Client: The target is GTP-dependent dephospho-CoA kinase from Picrophilus torridus: MQLKFDHDLVLNQESINRIKEFSHSICSIDDIKKHGGRIITVGDVTTENLERAGLDIFIEVVDLKTKRGEKTYNHRENSISIENRPGTISLSLIRAIESSIKSNKKTRIEINGEEDLAVIPIIFYGDINTLVVYGVPDTGMACIFINTEIKSMVTDILRDLNGKT

The starting minibinder is: SEVDAGAEAVIEMMRRALKKKGSRSIYFLLALHAQLQIMRIQRAAKKNGGKMTKRQRRLLRRLRRLMRRIKRQ

Co-folded model of the target and the binder:
Amino acid sequence: MQLKFDHDLVLNQESINRIKEFSHSICSIDDIKKHGGRIITVGDVTTENLERAGLDIFIEVVDLKTKRGEKTYNHRENSISIENRPGTISLSLIRAIESSIKSNKKTRIEINGEEDLAVIPIIFYGDINTLVVYGVPDTGMACIFINTEIKSMVTDILRDLNGKT
Amino acid sequence: SEVDAGAEAVIEMMRRALKKKGSRSIYFLLALHAQLQIMRIQRAAKKNGGKMTKRQRRLLRRLRRLMRRIKRQ
């Protein structure tokens, strides 16, 4: 049966402990330029870095806390604003990611709260060969190439979180 | 190799995140990422007749140790 969502999902220690081995690759900026497929960014600094590199970003997820009045809010036609409490994957975030991917239009998702866990629904709904780039504060960028293995892991995580209500 | 370099990058990210008390969400994503690097190393070893290099064995031990530390956050 297809996994459906109807409530906020809350990250917990048990979900972290259930992470299983998968395979994927890490990419550099140069590798990203050679990718040729869709790119989705999570984080303000990550989004800015890839924009400066001239990369075409399909969906950007930002929290606006790291931009202080220097960036316009409307440079994309499909901007969506949502709430997402730290340590959660809110239903509104899940819905925004699903609709943005299915619309096939470049979209900005503006988060009031924490945007990091958007990586999870992005992998769940994203097409194979999509590159997801997320930021690790004060450390750098991490890259995940969506494949069937990582989608399977993410599906199991989401099923577990969804079923504990 | 590219596989080895990828694992070293994730190890460094985990080390820095643990020093600065990152969020639980970032720790979760880093643990996911570390698992993926473990599988990449194991896949590379399978392609090499099941023989894992000394560097690869060291990288696996470091990844697993850091994952345990992250899970305790």
């Amino acid at each position: 049966m297809q996994l459906k969502f109807d409530h906020d999902l809350v990250l917990n220690q048990e979900s972290i402990n259930r992470i299983k081995e998968f395979s994927h690759s890490i990419c550099s900026i140069d590798d990203i330029k050679k990718h040729g497929g869709r790119i989705i960014t999570v984080g303000d600094v990550t989004t800015e870095n890839l924009e400066r590199a001239g990369l075409d970003i399909f969906i950007e997820v930002v929290d606006l806390k790291t931009k202080r009045g220097e960036k316009t809010y409307n440079h994309r036609e499909n901007s969506i604003s949502i709430e997402n409490r730290p340590g959660t994957i809110s239903l509104s975030l899940i819905r925004a990611i699903e609709s943005s991917i299915k619309s096939n239009k470049k979209t900005r998702i503006e988060i009031n709260g924490e945007e990091d866990l958007a990586v999870i629904p992005i992998i769940f709904y994203g097409d194979i060969n999509t590159l997801v780039v997320y930021g690790v504060p004060d450390t750098g960028m991490a890259c995940i190439f969506i494949n069937t293995e990582i989608k399977s892991m993410v599906t199991d995580i989401l099923r577990d979180l969804n079923g504990k209500t | 190799s590219e596989v080895d370099a990828g694992a070293e990058a994730v190890i460094e990210m985990m080390r820095r995140a643990l020093k600065k008390k990152g969020s639980r969400s970032i720790y979760f994503l880093l643990a996911l990422h570390a698992q993926l690097q473990i599988m990449r190393i194991q896949r590379a070893a399978k392609k090499n007749g099941g023989k894992m290099t000394k560097r690869q064995r060291r990288l696996l031990r470091r990844l697993r140790r850091l994952m345990r530390r992250i899970k305790r956050q």

Consultant: All structures and binding changes here come from computational prediction, not measurement.

Client: The first trial makes the binder mutations Q37→L and Q73→T. Does predicted binding go down?

Consultant: No, it stays level, and poor. Leucine makes position 37 in helix 2 hydrophobic, and threonine shortens the terminal side chain. Neither version has a reliable placement on the target, so the start remains the incumbent, our best design so far.

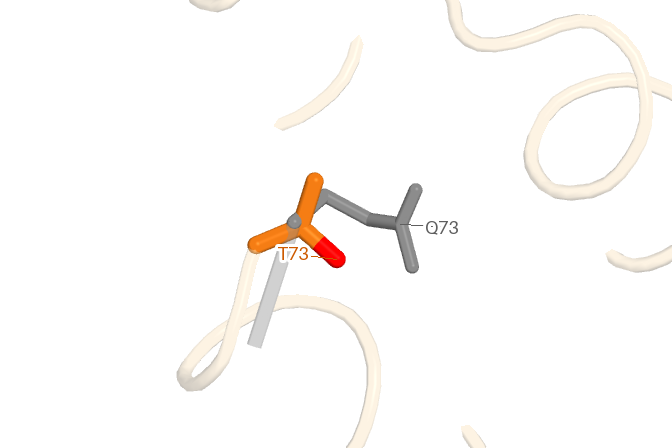
Q73→T, with the old side chain gray and the new one orange; target residues, otherwise blue, are too distant to appear. Here and below, any dashes link polar atoms that lie close in one sampled model; a bond that most other predictions lack is treated as absent in the text.

Client: Characterise the effect of H33→Q with R43→K.

Consultant: Neutral: predicted binding is unaltered. Helix 2 trades a ring for an amide and one positive group for another, with no trustworthy contacts before or after. Neither mutation is kept.

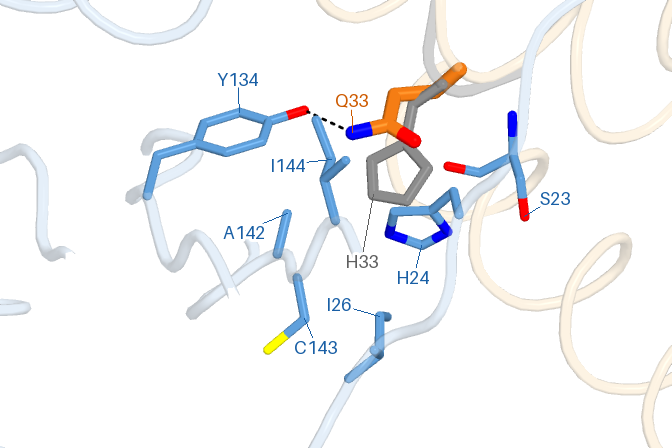
H33→Q, with target residues including Y134, A142, C143 and I144.

Client: Does the F28→M, M39→K, Q42→Y variant bind less or more avidly than the incumbent?

Consultant: Equally poorly, in the prediction. Helix 2 loses one aromatic ring and gains another, plus a positive charge, but its docking stays uncertain. The incumbent stands.

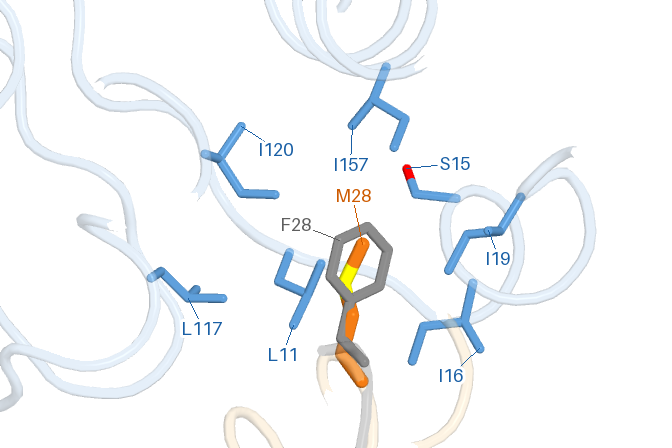
F28→M, with target residues including L117, I120 and I157.

Client: What is the expected affinity change for I26→M, Q37→M and M67→K?

Consultant: None to speak of. Two flexible, hydrophobic methionines enter helix 2, and helix 3 gains a charge. No dependable interface emerges, so the set is dropped.

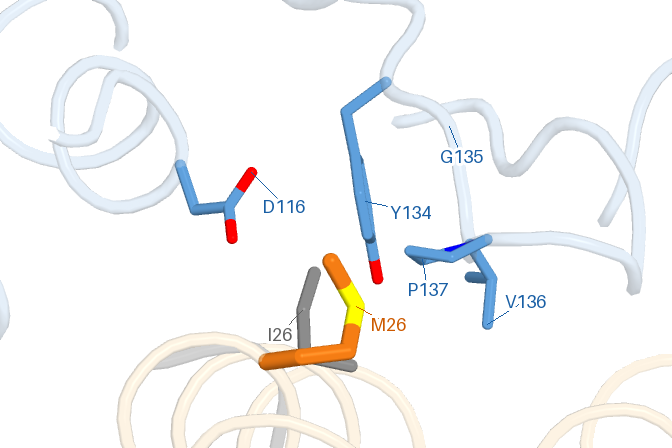
Binder I26→M, with target D116 and Y134 through P137.

Client: Choose one label for H33→Y, I38→H and R43→T: beneficial, detrimental, or neutral.

Consultant: Neutral, as modelled. Helix 2 gets a larger ring at 33, more polarity at 38 and no charge at 43, yet finds no clear seat. The start stays.

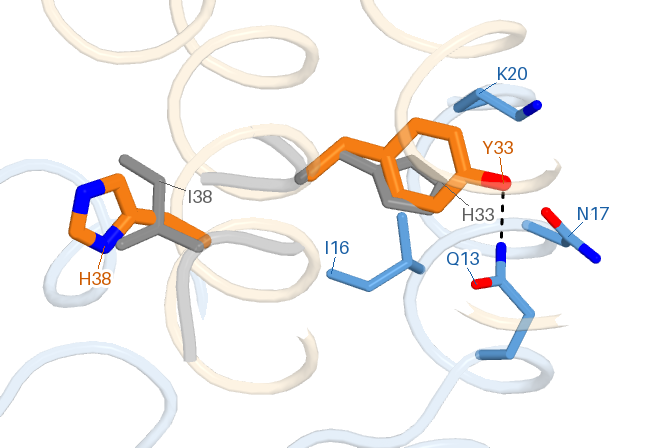
H33→Y and I38→H, with the old binder overlaid on the new pose and target Q13, I16, N17 and K20.

Client: After S23→T, H33→Q and Q42→K, does predicted binding fall?

Consultant: No, it stays equally poor. The binder's loop keeps a hydroxyl at 23, while helix 2 loses a ring and gains a charge. The contacts are too uncertain to interpret, and nothing carries forward.

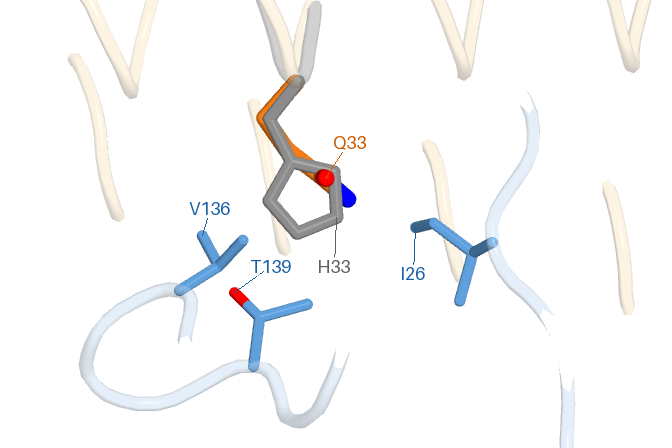
H33→Q, with the old binder overlaid on the new pose and target I26, V136 and T139.

Client: Characterise the effect of G6→L, Q37→S and K71→L.

Consultant: Neutral: computed binding is no better. Leucines add hydrophobic surface to helices 1 and 3, and serine trims position 37, without defining a binding mode. The incumbent holds.

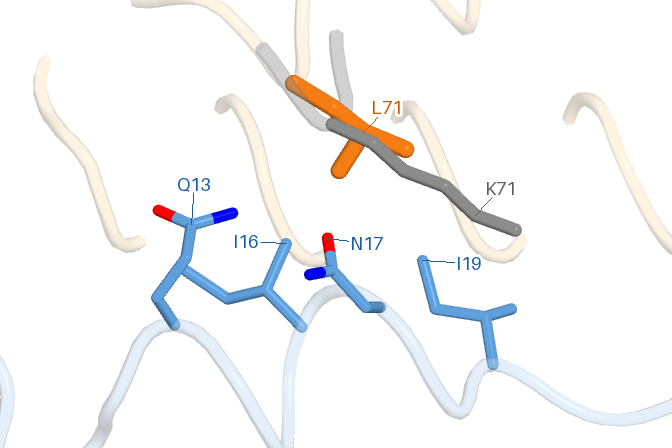
K71→L, with target Q13, I16, N17 and I19.

Client: Is binding less or more avid with M13→L, Q35→N and M39→N?

Consultant: Just as weak, by prediction. Helix 1 stays hydrophobic at 13, and helix 2 receives two short amides. Where the binder sits remains unresolved, and the set is discarded.

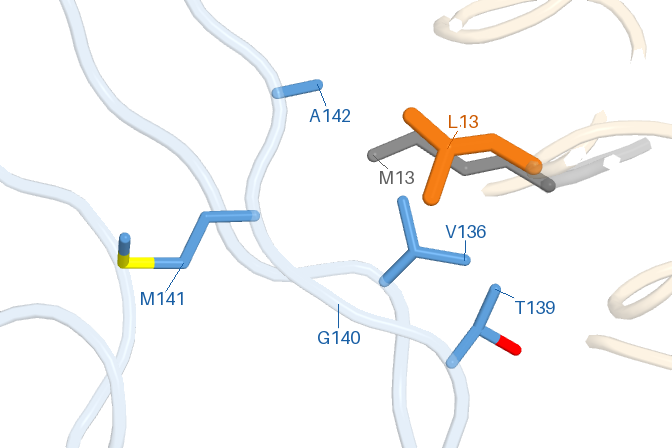
M13→L, with target V136 and T139 through A142.

Client: What affinity change is expected from L32→V, L36→T and M39→R?

Consultant: Essentially none. These mutations strip hydrophobic surface from one face of helix 2, but the incumbent has no credible interface to lose. It stays unchanged.

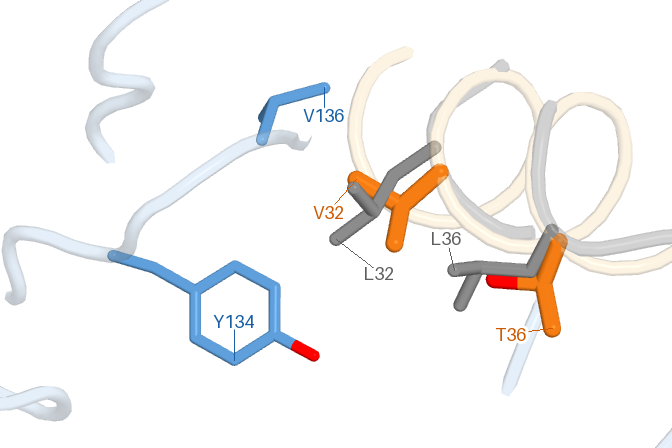
L32→V and L36→T, with the old binder overlaid on the new pose and target Y134 and V136.

Client: Is R16→H with R24→H beneficial, detrimental, or neutral?

Consultant: Neutral, in the model. Mostly uncharged rings replace long positive side chains in helices 1 and 2. Docking is still doubtful, and neither is retained.

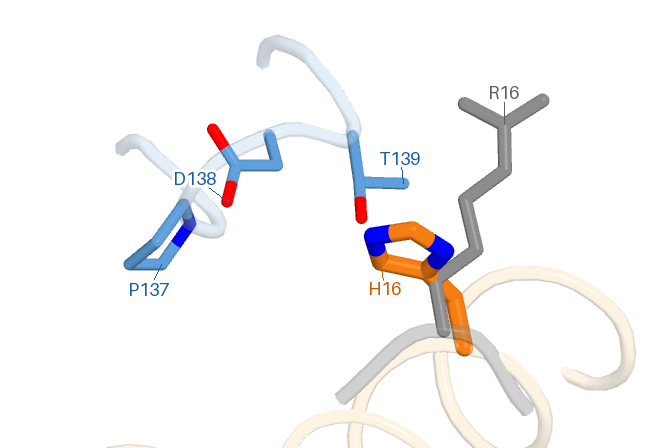
R16→H, with target P137, D138 and T139.

Client: After L36→I, Q37→M and R40→M, does predicted binding go down?

Consultant: No, it goes up instead, and helix 2 now has a definable placement. Binder I36 rests against target F22, S23, H24, I144, I150 and M153, and forms a backbone-to-backbone hydrogen bond with that F22. Binder M37 meets target H24, and binder M40 meets target S23.

Replacing an amide and a charge with methionines plausibly makes this face easier to bury. No single mutation can take the credit, and Q37→M brings no gain in its earlier combination. All three enter the new incumbent.

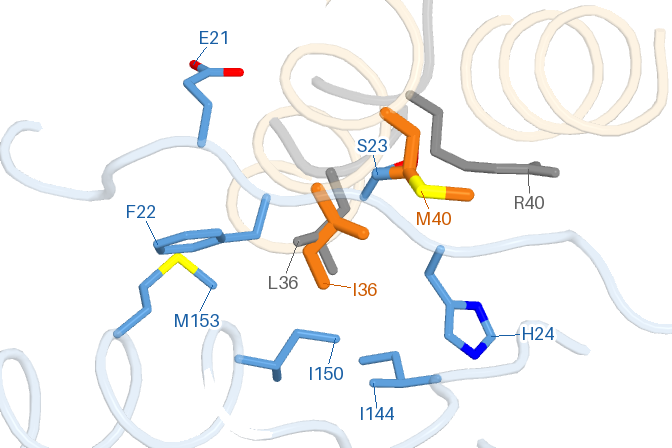
L36→I and R40→M, with target E21 through H24, I144, I150 and M153.

Client: Characterise the effect of adding M13→L and M67→K.

Consultant: Favourable: predicted binding improves. In helix 1, M13 lies against target T139 and A142; leucine keeps both and adds G140. Position 67 in helix 3 makes no lasting contact either way. Elsewhere, binder K20 gains a hydrogen bond to the backbone of target D138, while binder M39 leaves target S23.

Branched leucine may fit this target loop more snugly, though its effect is not isolated. Both mutations appear in earlier, unproductive sets, so they may need an established interface to matter. Both are kept.

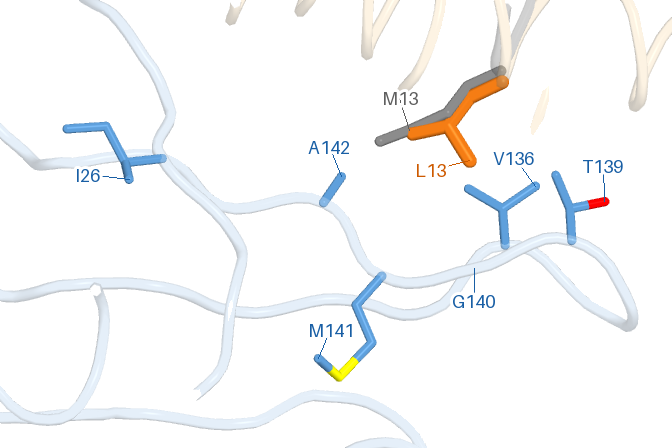
M13→L, with target I26, V136 and T139 through A142.

Client: Does the G22→F, I26→M, R62→Q variant bind less or more avidly than the incumbent?

Consultant: Far more avidly, by prediction. Glycine 22 in the binder's loop has no stable contact, whereas phenylalanine covers target V136 and P137. At binder position 26 in helix 2, methionine keeps isoleucine's contacts with target D116 and V136 but gives up P137. Position 62 in helix 3 has no steady partner before or after. Binder S25 also gains a hydrogen bond to the backbone of target G87, and binder L30 loses target V136.

An aromatic ring burying valine and proline surface is a plausible explanation, but the three mutations arrive together. All carry forward.

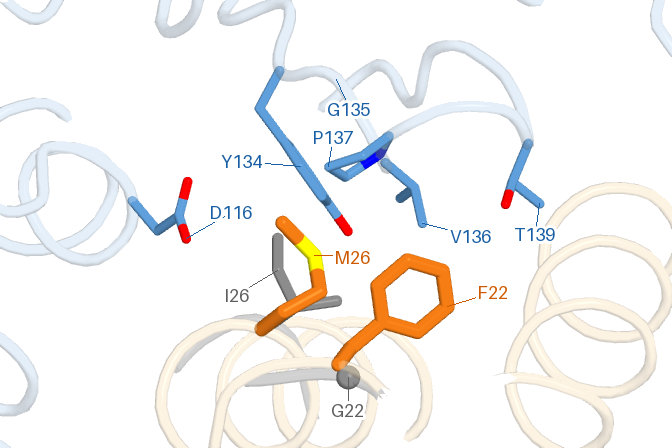
Binder I26→M and G22→F, with target residues including D116, V136 and P137.

Client: What is the expected affinity change for A5→E with L32→F?

Consultant: None to speak of. In helix 1, A5 has no steady contact, while glutamate touches and hydrogen-bonds to target H24. In helix 2, phenylalanine keeps leucine's contacts with target M153 and I157 and adds I120, I123 and V154. The binder shifts, bringing its A9, E12 and L13 against target F22 and taking L13 off target G140. The contacts do not explain the lack of gain. The incumbent stays.

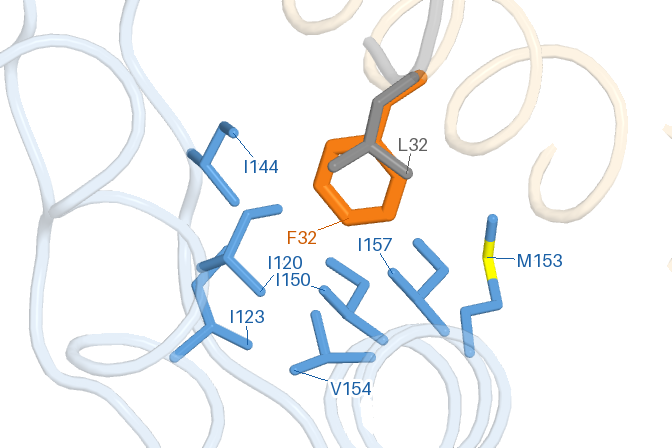
L32→F, with target residues including I120, I123, M153, V154 and I157.

Client: Choose one label for G6→A with L32→F: beneficial, detrimental, or neutral.

Consultant: Neutral: predicted binding is about the same. In helix 1, G6 only grazes target I26, whereas alanine leans on target H24. Binder F32 again extends to target I120, I123 and V154, and binder F28 picks up target L117 and I157. Both trials with the ring suggest that leucine already serves this hydrophobic patch adequately. Neither mutation is kept.

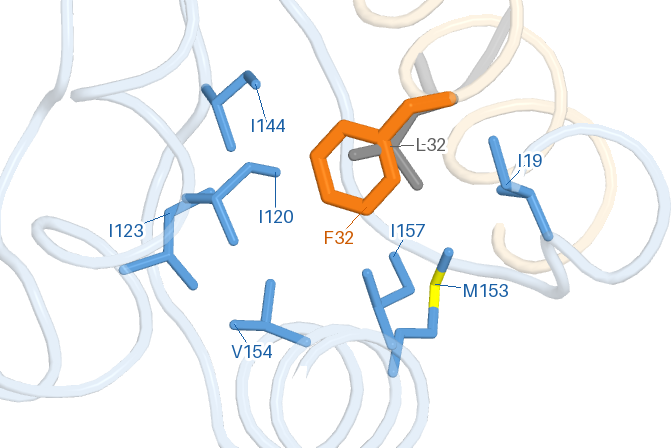
L32→F, with the old binder overlaid on the new pose and target residues including I120, I123, M153 and I157.

Client: Which design is best overall?

Consultant: The one carrying M13→L, G22→F, I26→M, L36→I, Q37→M, R40→M, R62→Q and M67→K. Its predicted binding is far better than the start's, with moderate confidence in the interface: SEVDAGAEAVIELMRRALKKKFSRSMYFLLALHAQIMIMMIQRAAKKNGGKMTKRQRRLLRQLRRLKRRIKRQ

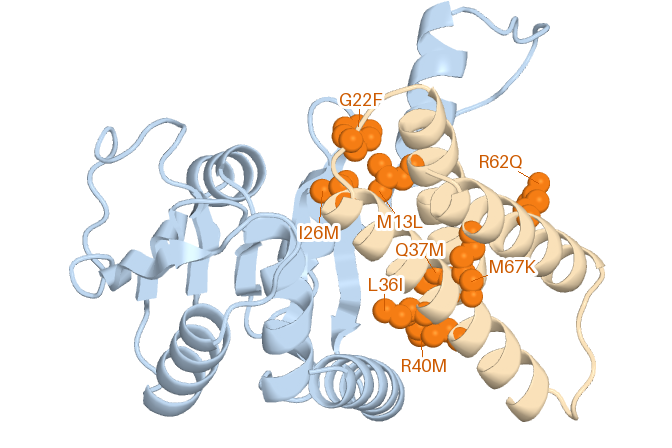
The final complex, with the target pale blue, the binder pale orange and side chains that differ from the start as orange spheres.

Client: What does this target want from a binder?

Consultant: The predictions favour a hydrophobic face on binder helix 2: M26 on target V136, F28 on I120, L29 on V119 and Y134, and L32, I36 and M39 across the target's I144, I150, M153 and I157 patch. Beside it, they favour an aliphatic binder L13 and an aromatic binder F22 against the target's V136 to G140 stretch.

Polar side chains suit places with partners. Binder H33 hydrogen-bonds to target Y134 and the C143 backbone, binder K20 to target T139 and the D138 backbone, and binder S23 and S25 to target E114, with S25 also reaching the target's G87 backbone. Binder R43 forms a salt bridge with target E149.

Avoid assuming that every retained mutation is an anchor: binder M37, M40, Q62 and K67 are not among the final contacts. Avoid adding bulk merely to touch more of the target, too, since the predictions favour phenylalanine at binder position 32 no more than leucine.